Design review of a minibinder against an Amycolatopsis cellulase family glycosylhydrolase

The target was a cellulase family glycosylhydrolase from Amycolatopsis sp., possibly a single domain of it.

Target sequence: SIHTYNPWAFCSATAPNYLTWDGSMNYLPDGDVNHANQLFSSKGIHVAWTEMGATVKPYNGADNSDQVANYDSHIASYAKQFGQKIMVWDNGSIGIGDDQFGLLNRNTAAWQRPNIVNRLSGVYP

Starting binder sequence: SNQIINVTLPKKGEKILEKILKQVLEPSKNSDIRFIDVEDKDDFDDILKIAKKIDPKVRGIRI

A model of the two together, with the target as the first chain:
Amino acid sequence: SIHTYNPWAFCSATAPNYLTWDGSMNYLPDGDVNHANQLFSSKGIHVAWTEMGATVKPYNGADNSDQVANYDSHIASYAKQFGQKIMVWDNGSIGIGDDQFGLLNRNTAAWQRPNIVNRLSGVYP
Amino acid sequence: SNQIINVTLPKKGEKILEKILKQVLEPSKNSDIRFIDVEDKDDFDDILKIAKKIDPKVRGIRI
Repeated sequence: SIHTYNPWAFCSATAPNYLTWDGSMNYLPDGDVNHANQLFSSKGIHVAWTEMGATVKPYNGADNSDQVANYDSHIASYAKQFGQKIMVWDNGSIGIGDDQFGLLNRNTAAWQRPNIVNRLSGVYP
Repeated sequence: SNQIINVTLPKKGEKILEKILKQVLEPSKNSDIRFIDVEDKDDFDDILKIAKKIDPKVRGIRI
């Protein structure tokens, strides 16, 4: 298993952070997927990205969860093209800001950020 | 294809476990292979058995 949070400036809330994801920076996480393909997938060795994702941060009077959805779904779609599996890191922190990677409310079993989950589900029709 | 959200699962005896499993497996229900990530070695086989009742395609992965 392997992990990616590239670029950390988007994925974190504590580095110089970017708040939007319009696809212009796709080449950064794509580079990780390409490298795993060169080392493993192209040789028939299974790749599972057991940690990837981004924190949800304050943005435009609300949060940037739609931008996180763009990021997560892009990586999922690109990894799928090479037969690589992805898993979004869900640390149970469902707030907004530093370390807030969570998607599932573990007390209710309801999605805190259903927009992100719906975008991910759409990658696997 | 997989469990696309990596959630620390509750212990096998907790009543919320089956609800959580249903939620984390649903987003990729049309895929050939599903994986769950079980941290507690002692619970692995039992949790995997419960998950396979929900979706027989599930396979386990350990961290």

All structures and outcomes described here were computed, and none was measured.

The I4F/N6L/Q23F variant, modelled with the target, was seemingly a weaker binder than the start. Originally, binder Ile4 lay against target Leu120 and Tyr124, while binder Asn6 paired its backbone with target Val88 and Asp90. On the binder's first helix, Gln23 hydrogen-bonded to the backbone of target Ala109, which a phenylalanine side chain cannot do. The variant could not be placed reliably, so the responsible mutation remained unknown.

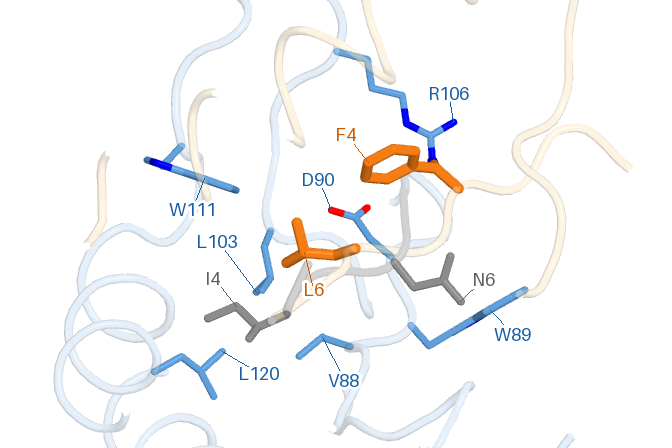
N6L and I4F near target Val88, Trp89, Asp90 and Leu120, with old side chains gray, new ones orange and target residues blue. Each close-up shows one of several predicted models, with close polar atoms joined by dashes; only those that persist from model to model count as bonds in the text.

Relative to the running best, still the start, V7D/I16A/K19P was predicted to disfavor complex formation. Binder loop residue Val7 had rested against target Asp90, Leu104 and Arg106, and binder Ile16 against target Ala109. No dependable arrangement emerged for the variant. An acid beside target Asp90 may have been repelled, alanine offered less nonpolar surface, and proline may have disturbed the binder's helix.

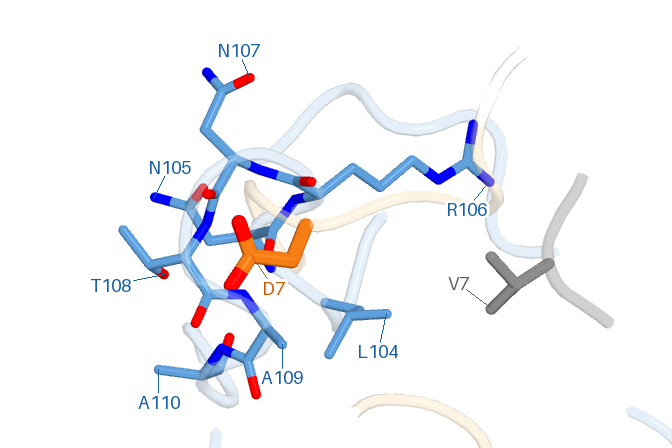
V7D, laid onto the earlier design's pose, near target Leu104, Arg106 and Ala109.

With I4L/T8W/F35W, the binder underperformed the running best in the prediction. Leucine reshaped the side chain facing target Leu120 and Tyr124. The tryptophans replaced binder Thr8, which only grazed target Asp90 and Arg106, and binder Phe35, which grazed target Met87. The modelled complex was too uncertain to show whether shape or bulk was to blame.

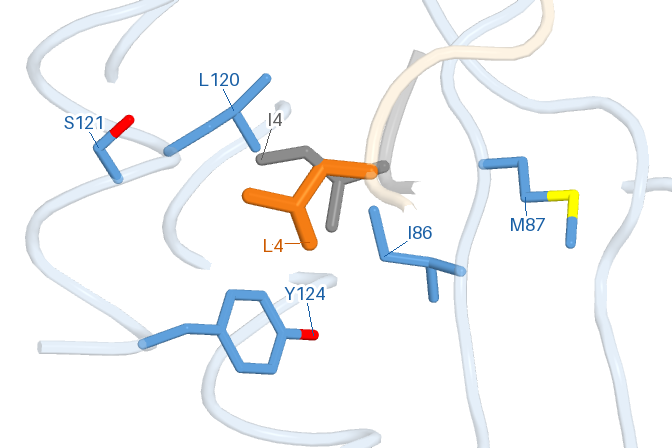
I4L near target Ile86, Leu120 and Tyr124.

Applied to the starting binder, N2W/N6L/V7A was predicted to be highly beneficial for binding, and it became the running best. Binder Asn2 had met target Lys85 and Ile86. In a shifted pose, Trp2 reached a broad nonpolar patch of target Ile86, Val88, Leu103, Val117, Leu120 and Tyr124, and hydrogen-bonded to target Ser121. Binder Leu6 gave up the asparagine's backbone pairing, while Ala7 paired with target Asp90 and lay against target Trp89.

Binder Gln3 also replaced Ile4 in pairing with target Val88, suggesting that the first strand had slid by about one residue. Because side chains alternate sides along a strand, such a slide changes which surface each one meets. Burying the large indole ring may have favored this register, although no mutation was tested alone.

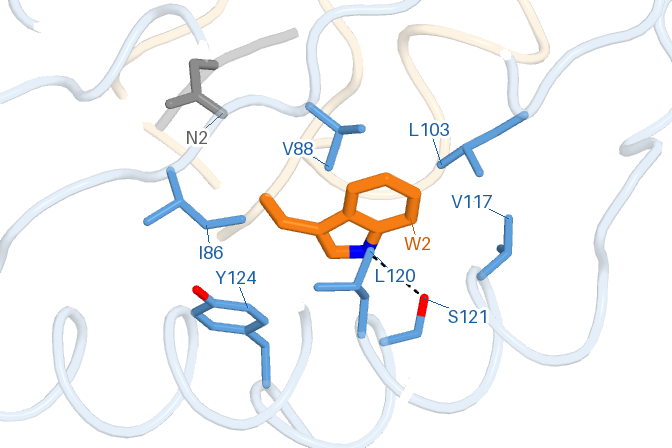
N2W, with the old binder laid onto the new pose, among target Ile86, Val88, Leu120, Ser121 and Tyr124.

The modelled P27V/D37S variant was seemingly a stronger binder, and both mutations were carried forward with the previous three. In the binder's helix, Pro27 had touched target Trp111, and Val27 reached target Val117 as well. Binder Trp2 lost target Leu103 and Val117 and traded its hydrogen bond to target Ser121 for packing, while binder Ser1 gained backbone pairing with target Ile86. Better nonpolar coverage by valine was a plausible cause, but D37S could not be excluded, even though that second-strand position made no lasting target contact.

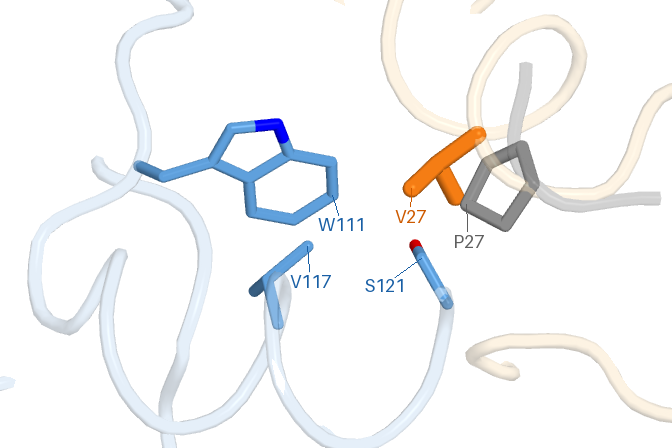
P27V beside target Trp111, Val117 and Ser121.

Relative to the new running best, W2G/T8S/I16Q was predicted to strongly disfavor complex formation. Binder Gly2, lacking a side chain, kept only a faint contact with target Tyr124. Binder Ser8 lost the threonine's hydrogen bonds to target Arg106. On the helix, Gln16 bonded to the backbone of target Asn107, where isoleucine had covered target Asn107 through Ala109. That polar contact apparently could not repay the lost packing.

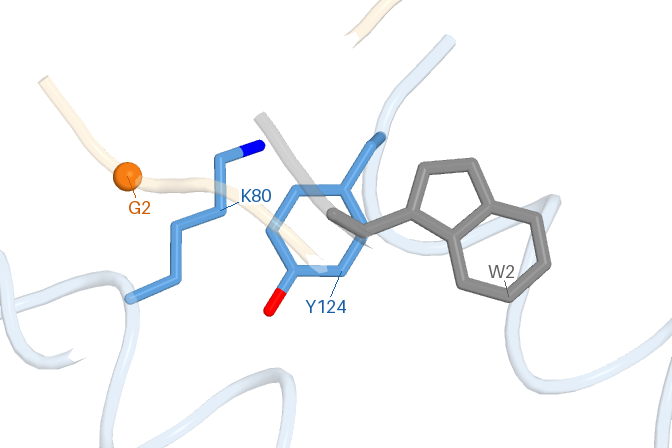
W2G, with the old binder laid onto the new pose, near target Lys80 and Tyr124.

With W2F/Q3M, the modelled binder underperformed the running best. Binder Phe2 still met target Leu120, Ser121 and Tyr124, but the smaller ring missed target Ile86. Binder Met3 preserved the backbone pairing but lost target Lys85, as did binder Ser1, Ile33 and Phe35. Either the reduced ring or the loosening around that lysine could have explained the decline.

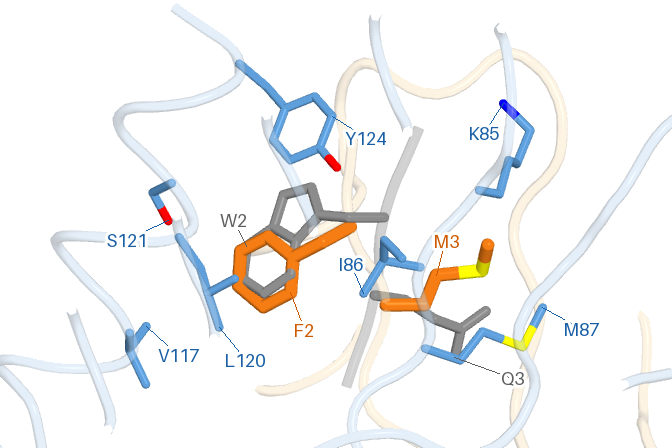
W2F and Q3M near target Lys85, Ile86, Met87, Leu120 and Tyr124.

W2Y/K19Y/Q23L was predicted to be highly detrimental to binding. The binder took a different pose, in which neither tyrosine held a consistent target contact. Binder Leu23 touched target Leu104 but had no amide to replace the glutamine's bond to target Ala109. An aromatic residue at binder position 2 was evidently not enough to hold the arrangement in this combination.

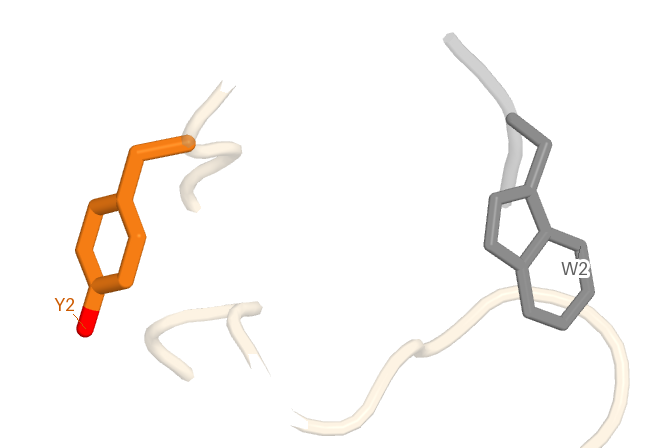
W2Y, with the old binder laid onto the new pose and no target residue close enough to draw.

The V24L/S31Q variant, modelled in complex, was seemingly a weaker binder. Binder helix residue Leu24 settled against target Leu104, which valine had only brushed, while loop residue Gln31 stayed peripheral. Despite some gains elsewhere, binder Ile33, Phe35 and Ile63 lost contacts with target Lys85, Met87 and Trp89, respectively. A closer fit along the helix may have come at the expense of contacts along the target's strand.

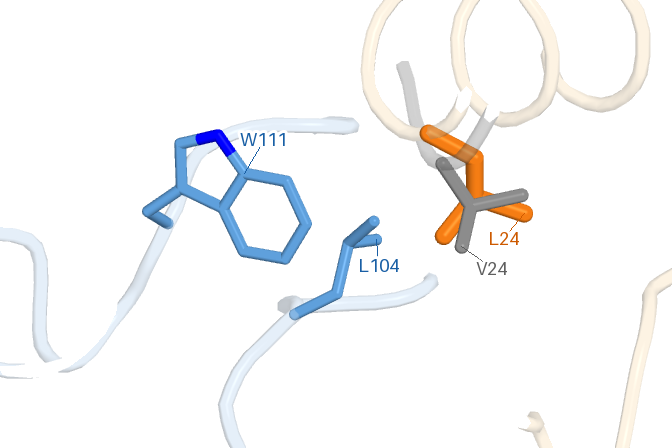
V24L beside target Leu104 and Trp111.

Against the running best, I5V/L6F/I20V seemed in the model to strongly disfavor complex formation. Binder Val5 kept the isoleucine's partners, and Phe6 added target Leu104. The shorter Val20 on the binder's helix, however, lost target Leu104 and Arg106, and binder Thr8 lost a hydrogen bond to that arginine. The ring may have been a poor substitute for snug helix packing on this target loop, although the mutations were not separated.

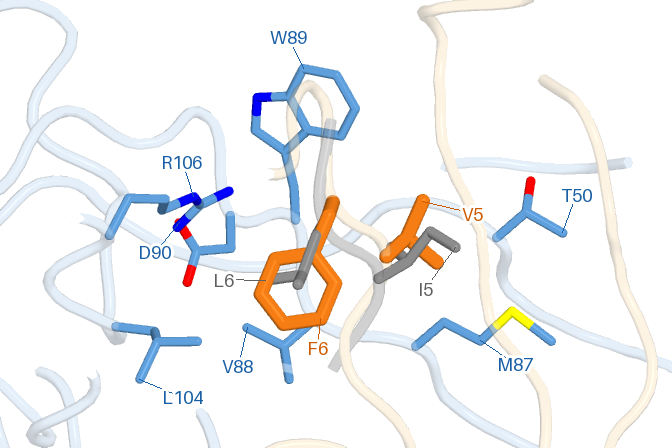
I5V and L6F near target Met87, Trp89, Asp90, Leu104 and Arg106.

With L6N/E18K, the binder fell far short of the running best in the prediction. Binder Leu6 had lain against target Asp90 and Arg106. Asn6 instead resumed its starting contacts, including hydrogen bonds to the backbones of target Thr50, Val88 and Asp90, while the binder's first three residues lost contacts. Binder position 18 stayed clear of the target. This suggested that leucine helped by discouraging the original strand register.

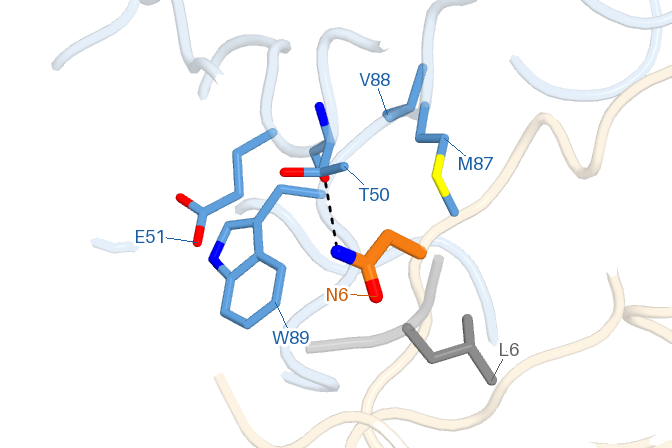
L6N, with the old binder laid onto the new pose, near target Thr50, Met87, Val88 and Trp89.

Applied to the running best, I4K/K19R/I20L was predicted to harm binding greatly. Binder Ile4 had nestled against target Asp90, Leu103 and Trp111, whereas Lys4 merely skimmed target Met87, and binder Gln3 and Ile5 lost their pairing with target Val88. On the helix, Leu20 kept the same partners and Arg19 gained a bond to the backbone of target Thr108. The cost of burying a charge in a largely nonpolar site was a likely explanation.

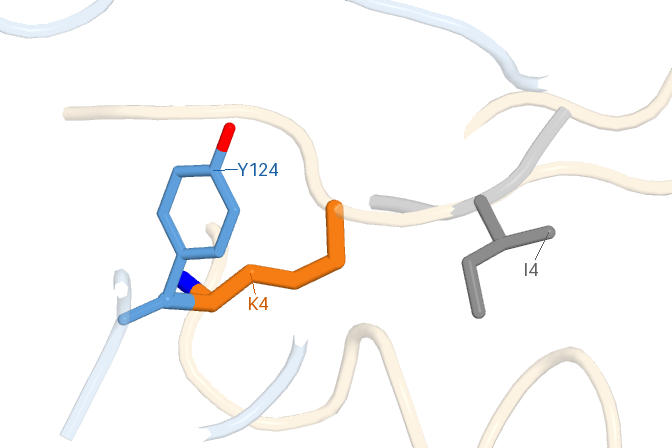
I4K, with the old binder laid onto the new pose, near target Tyr124.

The modelled W2P/T8R/V24L variant was seemingly a weaker binder. Binder Pro2 still touched target Leu120, Ser121 and Tyr124, but lost target Ile86, as did the backbones of binder Ser1 and Gln3. Proline suits strands poorly and may have frayed this end. Binder Arg8 added hydrogen bonds to target Asn91 and Ser93 without rescuing the variant, and this time binder Leu24 found no stable partner.

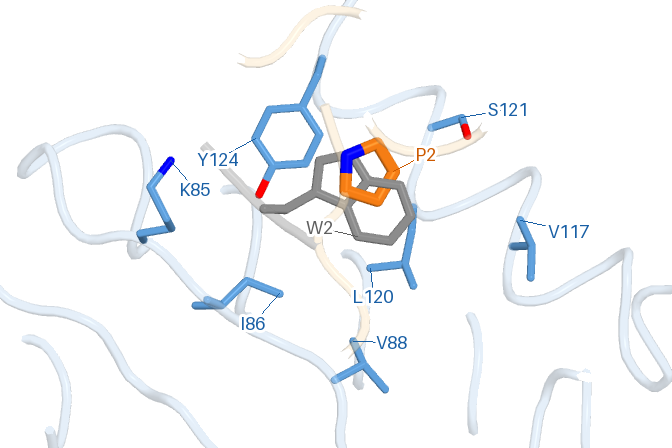
W2P near target Ile86, Leu120, Ser121 and Tyr124.

Relative to the running best, W2G/V24I was computed to strongly disfavor complex formation. Binder Ile24, like valine, made only glancing contact with target Leu104 and Trp111. Binder Gly2 largely vacated the tryptophan's patch, and its neighbors lost contacts with target Lys85 and Ile86. Both glycine variants thus fared very badly, which pointed to the missing tryptophan without strictly isolating it.

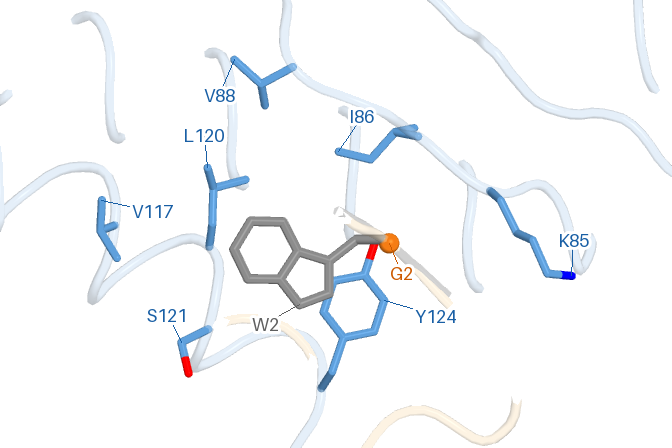
W2G near target Lys85, Ile86, Leu120 and Tyr124.

With Q3V/A7V/S31L, the modelled binder greatly underperformed the running best. Binder Gln3 had paired with target Ile86 and Val88, and binder Ala7 with target Asp90, but neither valine kept those bonds. Binder Leu31 gained contact with target Tyr124. Valine usually suits strands, so the trouble may have been the local fit of a branched side chain, for example where alanine had tucked against target Trp89 and Asn91.

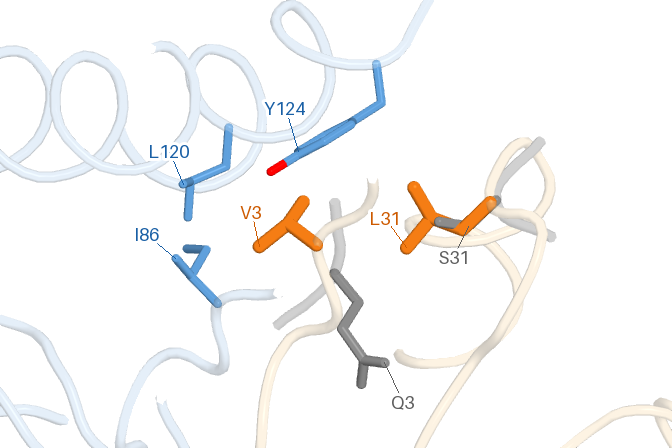
Q3V and S31L, with the old binder laid onto the new pose, near target Ile86, Leu120 and Tyr124.

L6E/I20P was predicted to be very damaging to binding. Binder Glu6 left target Asp90 and Arg106 for target Met87 and Val88, resembling the original register, and binder Ser1 lost its bonds to target Lys85 and Ile86. Binder Pro20 lost target Leu104. Repulsion from target Asp90 and a proline-distorted helix could both have contributed.

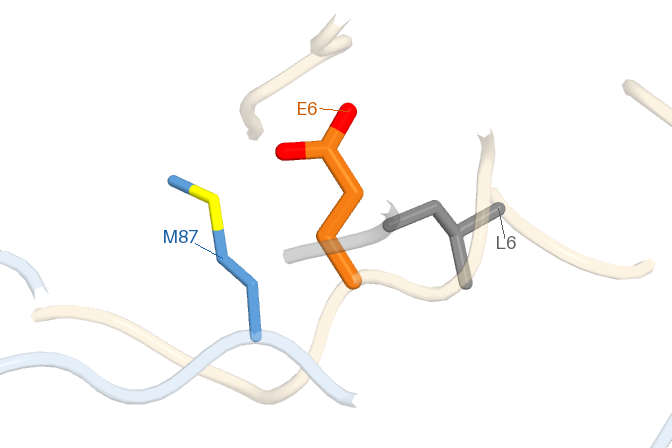
L6E, with the old binder laid onto the new pose, near target Met87.

The best design overall carried N2W/N6L/V7A/P27V/D37S. It was predicted to bind far better than the start, with a confidently modelled interface.

Final binder sequence: SWQIILATLPKKGEKILEKILKQVLEVSKNSDIRFISVEDKDDFDDILKIAKKIDPKVRGIRI

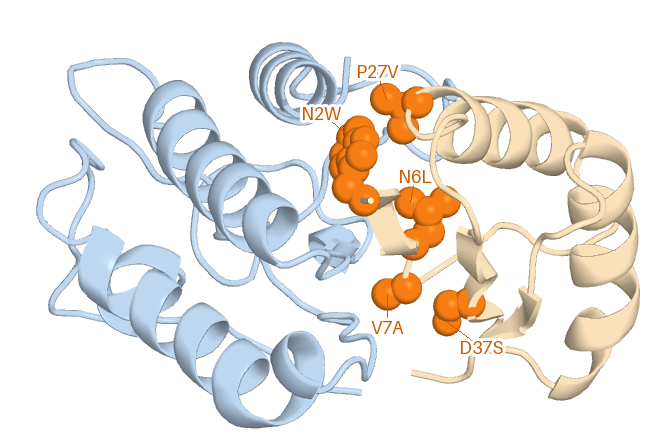
The final complex, with the target pale blue, the binder pale orange and side chains that differ from the start as orange spheres.

The predictions favored a binder strand paired with target Ile86, Val88 and Asp90 through the backbones of binder positions 1, 3, 5 and 7. The preferred side chains were a large nonpolar tryptophan at position 2 for target Ile86, Leu120 and Tyr124, glutamine at 3 beside target Lys85, and isoleucine at 4 for target Leu103 and Trp111. Nonpolar Ile5 and Leu6, a small Ala7, and Thr8 bonded to target Arg106 completed this stretch of the binder. On its helix, the predictions favored Ile16 and Ile20 against the target loop from Leu104 to Ala109, the Gln23 amide for the backbone of target Ala109, and Val27 against target Trp111 and Val117.

The predictions disfavored variants that replaced binder Trp2, put a charge at position 4, placed asparagine or glutamate at 6, introduced valines at 3 and 7, shortened Ile20 or put proline within the helix. Because mutations always came in groups, these preferences remained inferences. Across the variants, new peripheral contacts did not compensate for disturbing the strand pairing or the packing around it.